# Mutating a helical minibinder against a GNAT family acetyltransferase

The target is a GNAT family acetyltransferase, or possibly one domain of it. Its site spans a helical surface of mixed nonpolar and acidic residues, several strands and the neighbouring loops.

Target sequence: MTRSAISLTLRRWQPEGPPSAEALAGLWLRSVRATHDFLDDATIDALHPEVRDQYLHAVALWLAEDEQGRCLGFMGLQACEDGADVAMLFLDPSARGLGVGRRLLDHARALHGRLTVDVNEQNAQAVGFYRHYGFRPTGRSPLDGQGRPYPLLHMALPPSAAA

Starting binder, 75 residues: SLTEEEKEELEREKKRIEERYSKFLKRLFEFLPEFKEEFGESPEGQRIYKILFKMIMQMSINFLHNLFQYFKERQ

This is the structural model for those sequences.
Amino acid sequence: MTRSAISLTLRRWQPEGPPSAEALAGLWLRSVRATHDFLDDATIDALHPEVRDQYLHAVALWLAEDEQGRCLGFMGLQACEDGADVAMLFLDPSARGLGVGRRLLDHARALHGRLTVDVNEQNAQAVGFYRHYGFRPTGRSPLDGQGRPYPLLHMALPPSAAA
Amino acid sequence: SLTEEEKEELEREKKRIEERYSKFLKRLFEFLPEFKEEFGESPEGQRIYKILFKMIMQMSINFLHNLFQYFKERQ
């Protein structure tokens, strides 16, 4: 089975739906529980309504849908003059290894050229994903010198970079 | 070990703090569209919006983690 055989449609999310914010926050929840073992379940559960009610609505949200219209992943972008920040990128665990994340990033790169992302340093899977795509570290934020608990790795993809 | 009454009181205190924090976050996110309408066409405004969004998200993760550790340690 080839990873690039799956048919995907990319489109902007319309909040009036479908899919609903509830459905997308559910995808977020499944993704985070599968990939963010450094966060406790109580924190994840408390973040879930914040994602549903606030975060999804504060970014330009792009969906990757299969040929049956099911959302396999989504990406939130925040454009600026020189590129865009990938503020959110979450994949349904069932869609891992199918090229969905790469396809979403290819779209962001085509739209904006230069990309940045901040990823929890402890999320080794995500760090590996961005590095393989071509992002390189540009800095690190240990949360204002308090030494607690979720340092961020800052990464960038220059506009001329080839994956 | 805590009695059932003491556990219930801790849970009520935690929920009260969570609810107050949720109301605070809602006000911050209501501010973001106003900021974007006023300043969002400029490159600097876009940069500040990005910073604000990321700061709010990180603040929430840290606040919730610290809150739940505080209550976990009291049990």

The binder's second helix makes most of the contacts, while its first lies against target Glu50, Gln54 and Tyr55. All structures and outcomes here are computed, not measured. Each mutant is built on and compared with the parent sequence, the best design so far.

## Leu25 to Val

Binder Leu25, in the first helix, rests against target Glu50. With Val in place, the binder is predicted to outperform the parent sequence, and the mutation is kept. Val still reaches Glu50, so the shorter side chain may simply fit more comfortably.

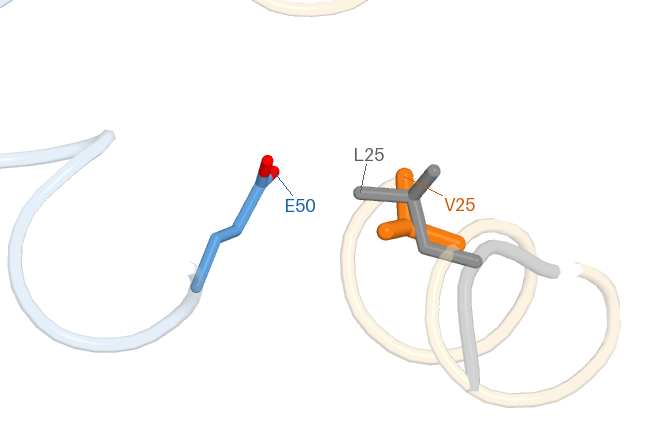
Leu25 to Val beside target Glu50, with the old side chain gray, the new one orange and the target blue. Throughout, dashed lines are the polar contacts of just the one model drawn; the description keeps to bonds found in a majority of the models.

## Ser60 to Phe

Binder Ser60, in the second helix, hydrogen-bonds to target Glu50. Phe is predicted to make a far poorer binder and is dropped. The ring meets target Leu47 and Glu50, but the hydrogen bond goes, as do first-helix contacts with target Glu50 and Ala58. It probably crowds a spot suited to a small hydroxyl.

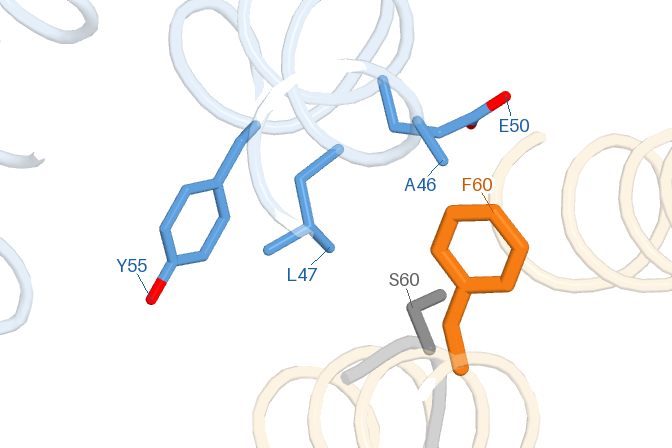
Ser60 to Phe among target Ala46, Leu47, Glu50 and Tyr55.

## Gln46 to Lys

Binder Gln46, early in the second helix, grazes target Ala79, Cys80 and Glu81. The Lys mutant models as comparable to the parent sequence, which stands. Lys leans on target Cys80 but forms no salt bridge with Glu81, so its charge seems to add little.

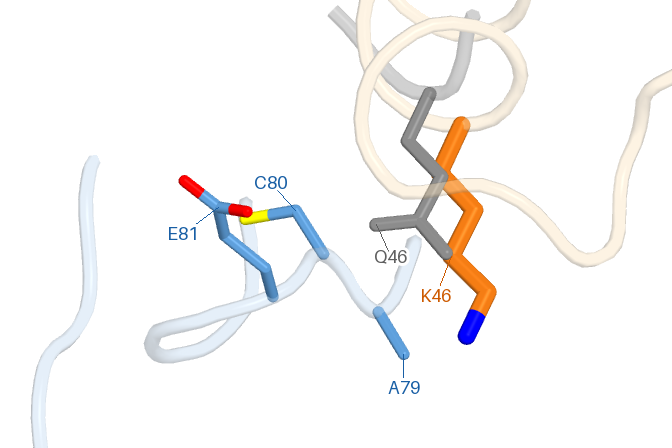
Gln46 to Lys near target Ala79, Cys80 and Glu81.

## Phe53 to Arg

Binder Phe53 nestles among target Tyr55, Ala58, Val59 and Gln78. Predicted binding is looser with Arg, so Phe stays. Arg hydrogen-bonds to target Gln78 and pairs with Asp85 but leaves Tyr55 and Ala58. The polar gains probably cannot repay burying a charge in a largely nonpolar patch.

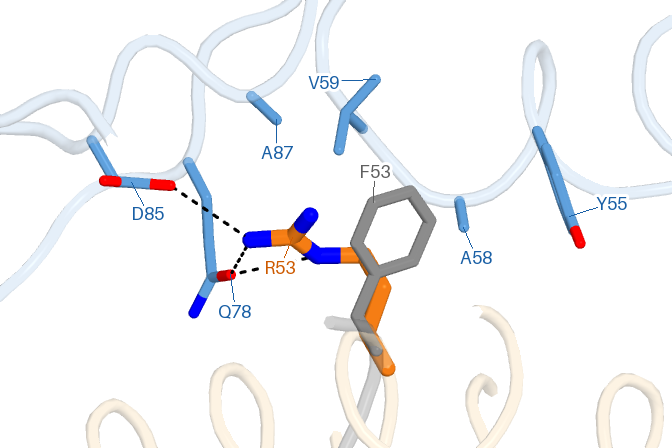
Phe53 to Arg with target Tyr55, Ala58, Val59, Gln78 and Asp85.

## Phe68 to Asn

Binder Phe68, late in the second helix, covers target Ala42, Thr43 and Ala46. What Asn does is boost predicted binding, and it is carried forward. Both Asn68 and binder Gln69 now hydrogen-bond to target Asp40, suggesting that this edge suits a small polar group better than a ring.

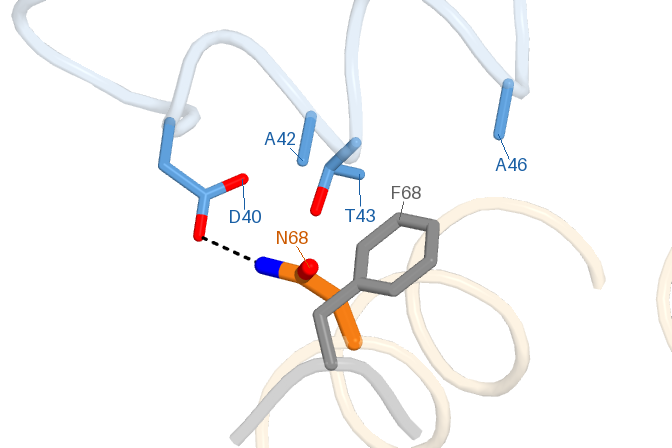
Phe68 to Asn beside target Asp40, Ala42, Thr43 and Ala46.

## Ser22 to Tyr

Binder Ser22, in the first helix, has no lasting target contact. Bearing Tyr, the binder is expected to bind more strongly and becomes the parent sequence. The ring lies against target Pro49 and Glu50 and hydrogen-bonds to the Ala46 backbone, plausibly spanning a gap that Ser cannot. Meanwhile, binder Asn68 shifts from target Asp40 to Ala42.

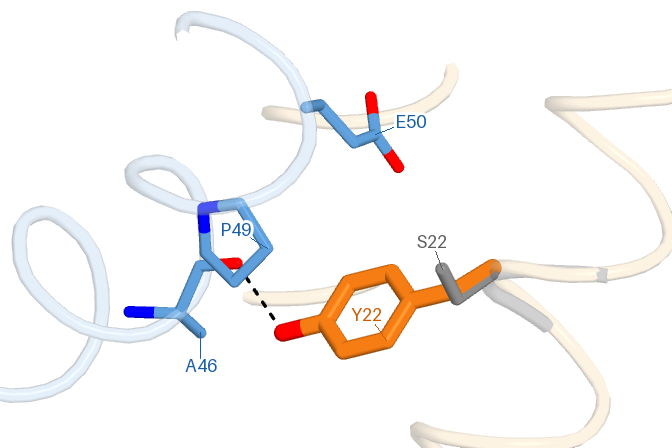
Ser22 to Tyr with target Ala46, Pro49 and Glu50.

## Glu18 to Ile

Binder Glu18, a turn earlier, only brushes target Ala46. With Ile in place, the binder matches the parent sequence in the prediction, and Glu stays. Ile finds no stable partner, so the position appears peripheral.

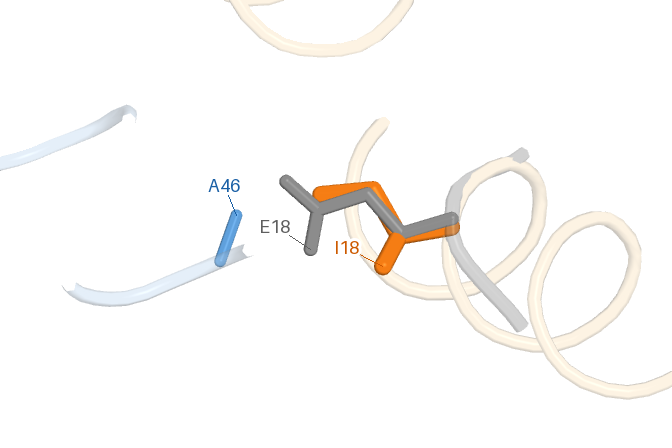
Glu18 to Ile near target Ala46.

## Val25 to Tyr

Binder Val25 touches target Glu50. Tyr is predicted to leave the binder much poorer and is discarded. It keeps that contact and hydrogen-bonds to target Tyr55, but binder Phe53 loses Tyr55 and binder Lys26 loses target Gln54. With Val also favored over Leu, the likely explanation is limited room.

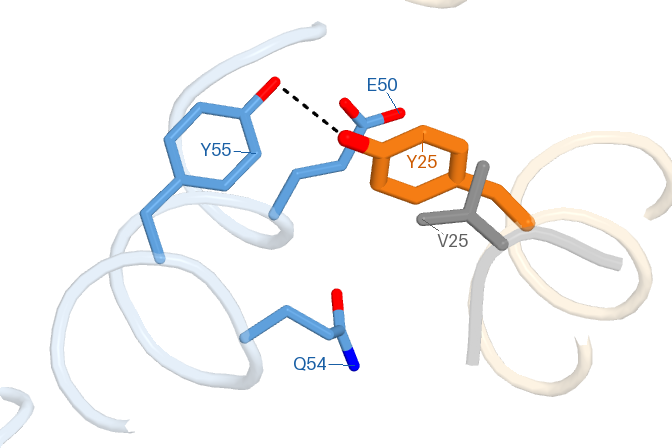
Val25 to Tyr among target Glu50, Gln54 and Tyr55.

## Met55 to Gly

Binder Met55, in the second helix, does not consistently touch the target. The Gly mutant has comparable computed binding and is not adopted. Gly makes no contact either, and its usual cost to a helix is not evident in the outcome.

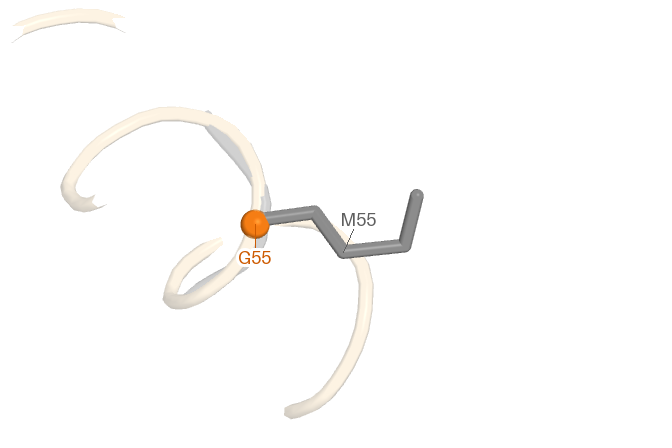
Met55 to Gly, with no target residue close enough to draw.

## Glu73 to Lys

Binder Glu73 sits near the C-terminus, clear of the target. With Lys, predicted binding is on par with the parent sequence, which is retained. Lys is presumably too distant to exploit the site's acidic residues.

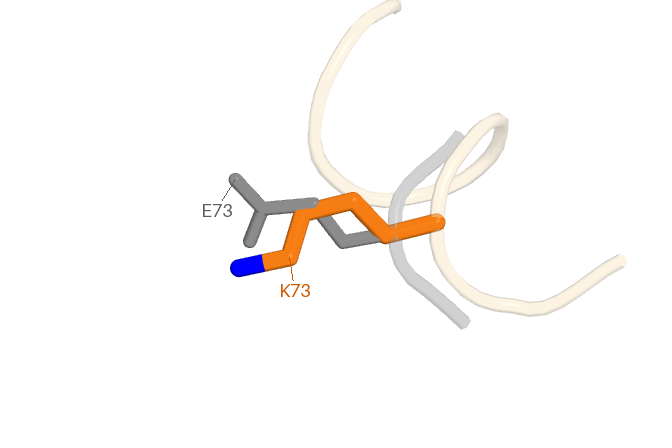
Glu73 to Lys, with no target residue within drawing range.

## Tyr49 to Leu

Binder Tyr49, in the second helix, hydrogen-bonds to the backbone of target Ala58. Leu essentially leaves predicted binding as it is, and Tyr stays. Leu cannot make that bond and only skims target Gln78, so the bond appears dispensable.

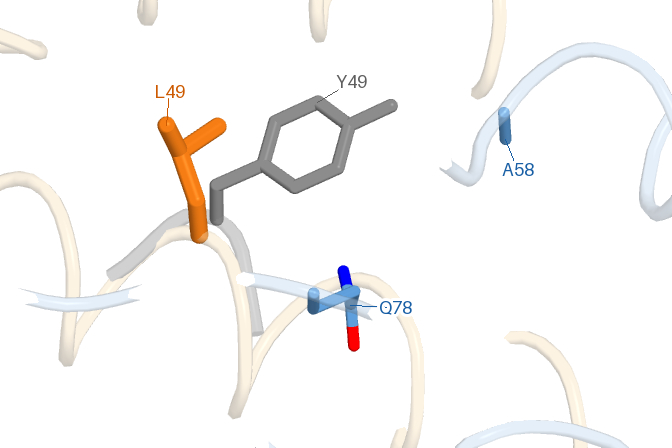
Tyr49 to Leu beside target Ala58 and Gln78.

## Pro33 to Ala, Lys36 to Arg and Ile51 to Asp

Binder Pro33 and Lys36 in the first helix, and Ile51 in the second, all lack persistent target contacts. Bearing these mutations, the binder is predicted to bind more strongly, and all three are kept. Arg36 hydrogen-bonds to the backbone of target Ala58, while Ala33 and Asp51 stay off the target. Binder Tyr22 moves its hydrogen bond to target Asp53. Arg's reach may help, and removing a proline may steady the helix, but the credit cannot be divided.

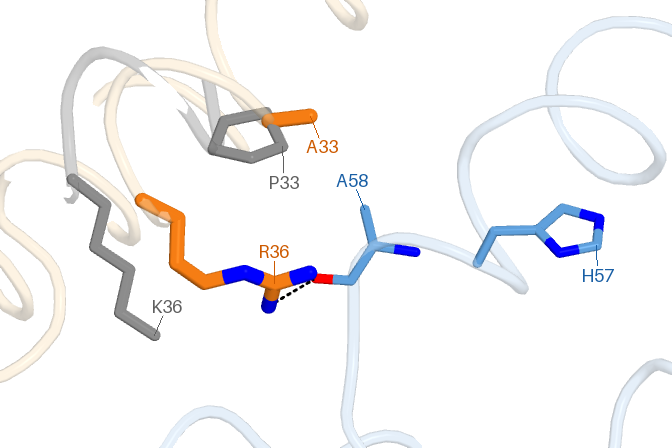
Lys36 to Arg and Pro33 to Ala near target His57 and Ala58.

## Gln46 to His, Lys54 to Asn and Asn68 to Lys

Binder Gln46 lightly touches the target around Cys80, Lys54 forms salt bridges with target Asp85 and Asp118, and Asn68 is again hydrogen-bonded to target Asp40. With these mutations in place, the binder is predicted to underperform the parent sequence and is set aside. His46 contacts target Gln78 and Cys80, and Lys68 pairs with Asp40, but Asn54 offers only a hydrogen bond to Asp118. Losing the charge between those aspartates is a plausible cause, though no mutant isolates it.

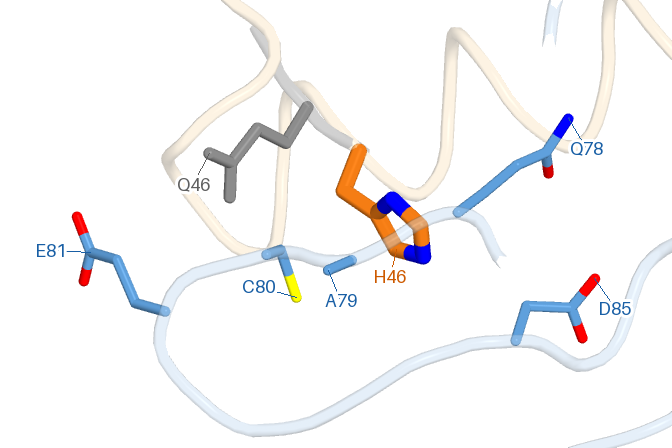
Gln46 to His with target Gln78, Ala79, Cys80, Glu81 and Asp85.

## Tyr22 to Phe, Met57 to Ile and Leu64 to Asp

Binder Tyr22 engages target Pro49 and Asp53, Met57 rests on target Tyr55, and Leu64 covers target Ala46 and Leu47. The combination is predicted to give a poorer binder and is dropped. Ile57 still meets Tyr55, but Phe22 cannot hydrogen-bond to Asp53, and Asp64 gives up Leu47 and sits near target Glu50. Charge repulsion and the missing hydroxyl could both contribute.

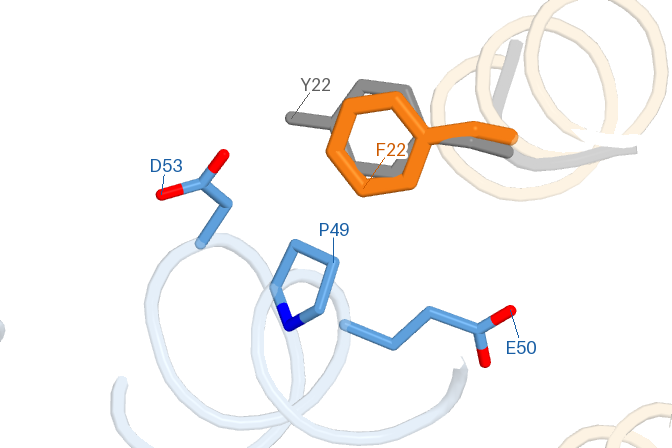
Tyr22 to Phe beside target Pro49, Glu50 and Asp53.

## Phe53 to Val

Binder Phe53 still contacts target Tyr55, Ala58, Val59 and Gln78. The Val mutant models as comparable to the parent sequence, so Phe remains. Of those partners Val keeps only Gln78, and the contacts do not readily explain the tolerance. It suggests that Arg's trouble here is its charge or length more than the missing ring.

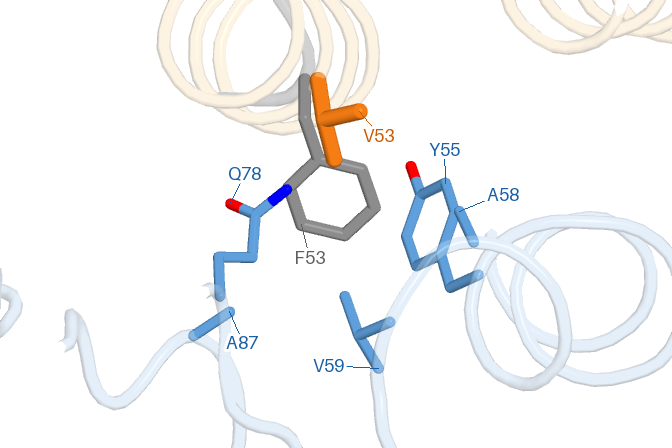
Phe53 to Val among target Tyr55, Ala58, Val59, Gln78 and Ala87.

## His65 to Leu

Binder His65 lies against target Tyr150 and hydrogen-bonds to it. With Leu, expected binding is level with the parent sequence, and His stays. Leu touches target Leu39, Thr43 and Tyr150, perhaps making up in nonpolar contact for the lost bond.

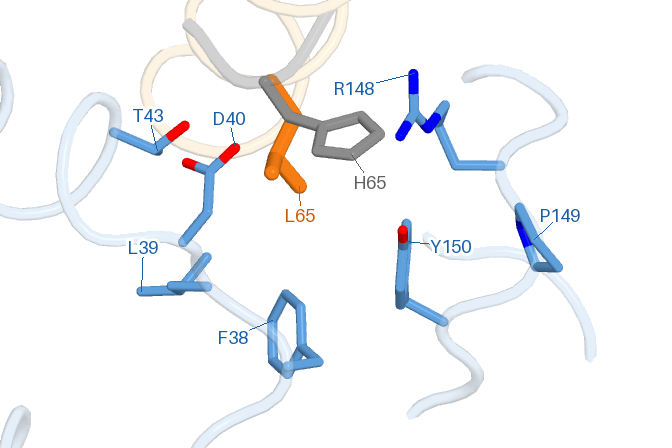
His65 to Leu with target Leu39, Thr43, Pro149 and Tyr150.

## Ser60 to Gln, Ile61 to Lys and His65 to Phe

Binder Ser60 bonds to target Glu50, Ile61 sits against target Leu47 and Tyr150, and His65 bonds to that same tyrosine. Bearing all three mutations, the binder is predicted to bind far less strongly, and none is kept. Gln60 hydrogen-bonds to target Glu50 and Tyr55, Lys61 trades target Leu47 for a bond to Asn120, and Phe65 meets target Pro149 and Tyr150. Bulk at binder position 60 or a buried charge at 61 may outweigh the new bonds, but their effects are not separated.

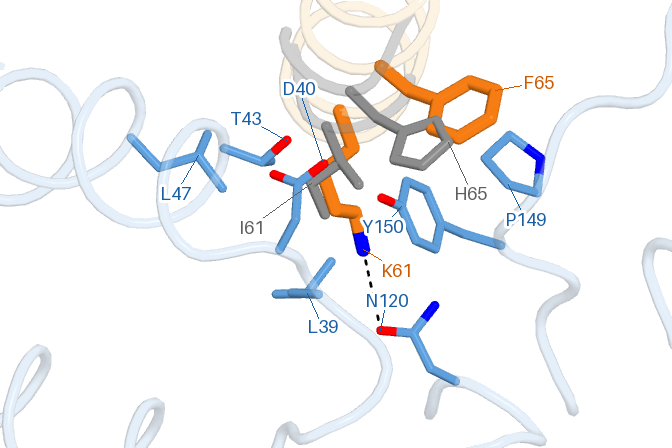
Ile61 to Lys and His65 to Phe near target Leu47, Asn120, Pro149 and Tyr150.

## The resulting design and what the target favors

The best design carries Ser22 to Tyr, Leu25 to Val, Pro33 to Ala, Lys36 to Arg, Ile51 to Asp and Phe68 to Asn. It is predicted to bind far better than the start, with a confidently modelled interface.

Final sequence: SLTEEEKEELEREKKRIEERYYKFVKRLFEFLAEFREEFGESPEGQRIYKDLFKMIMQMSINFLHNLNQYFKERQ

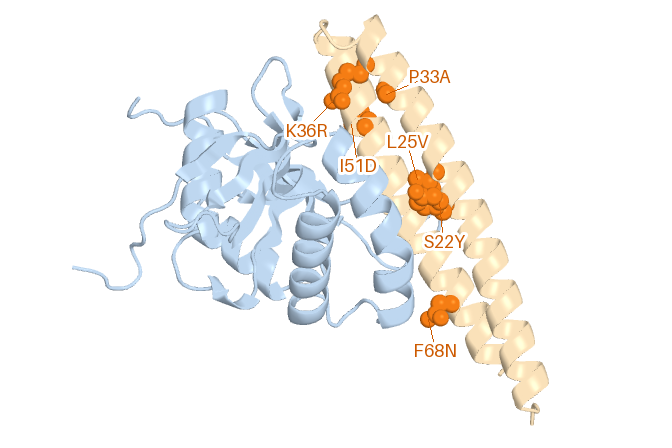
The final complex, with the target pale blue, the binder pale orange and side chains that differ from the start as orange spheres.

The predictions favor a nonpolar face on the binder's second helix, with positions 53, 57, 61 and 64 covering target Tyr55, Leu47 and Tyr150. Either Phe or Val serves at 53, and His or Leu at 65. Around that face they favor a small Ser60 against target Glu50, Asn68 near target Asp40 and probably a positive Lys54 between target Asp85 and Asp118. On the first helix they favor a compact Val25, Tyr22 reaching target Pro49 and Asp53, and possibly Arg36 at the backbone of target Ala58. The evidence for binder positions 36, 54, 57, 61 and 64 comes only from contacts and combined mutations.

The predictions disfavor large rings at binder positions 25 and 60, Arg at 53 and, less certainly, charges at 61 and 64. Extra hydrogen bonds do not appear to compensate for crowding the interface or putting a charge on its nonpolar face.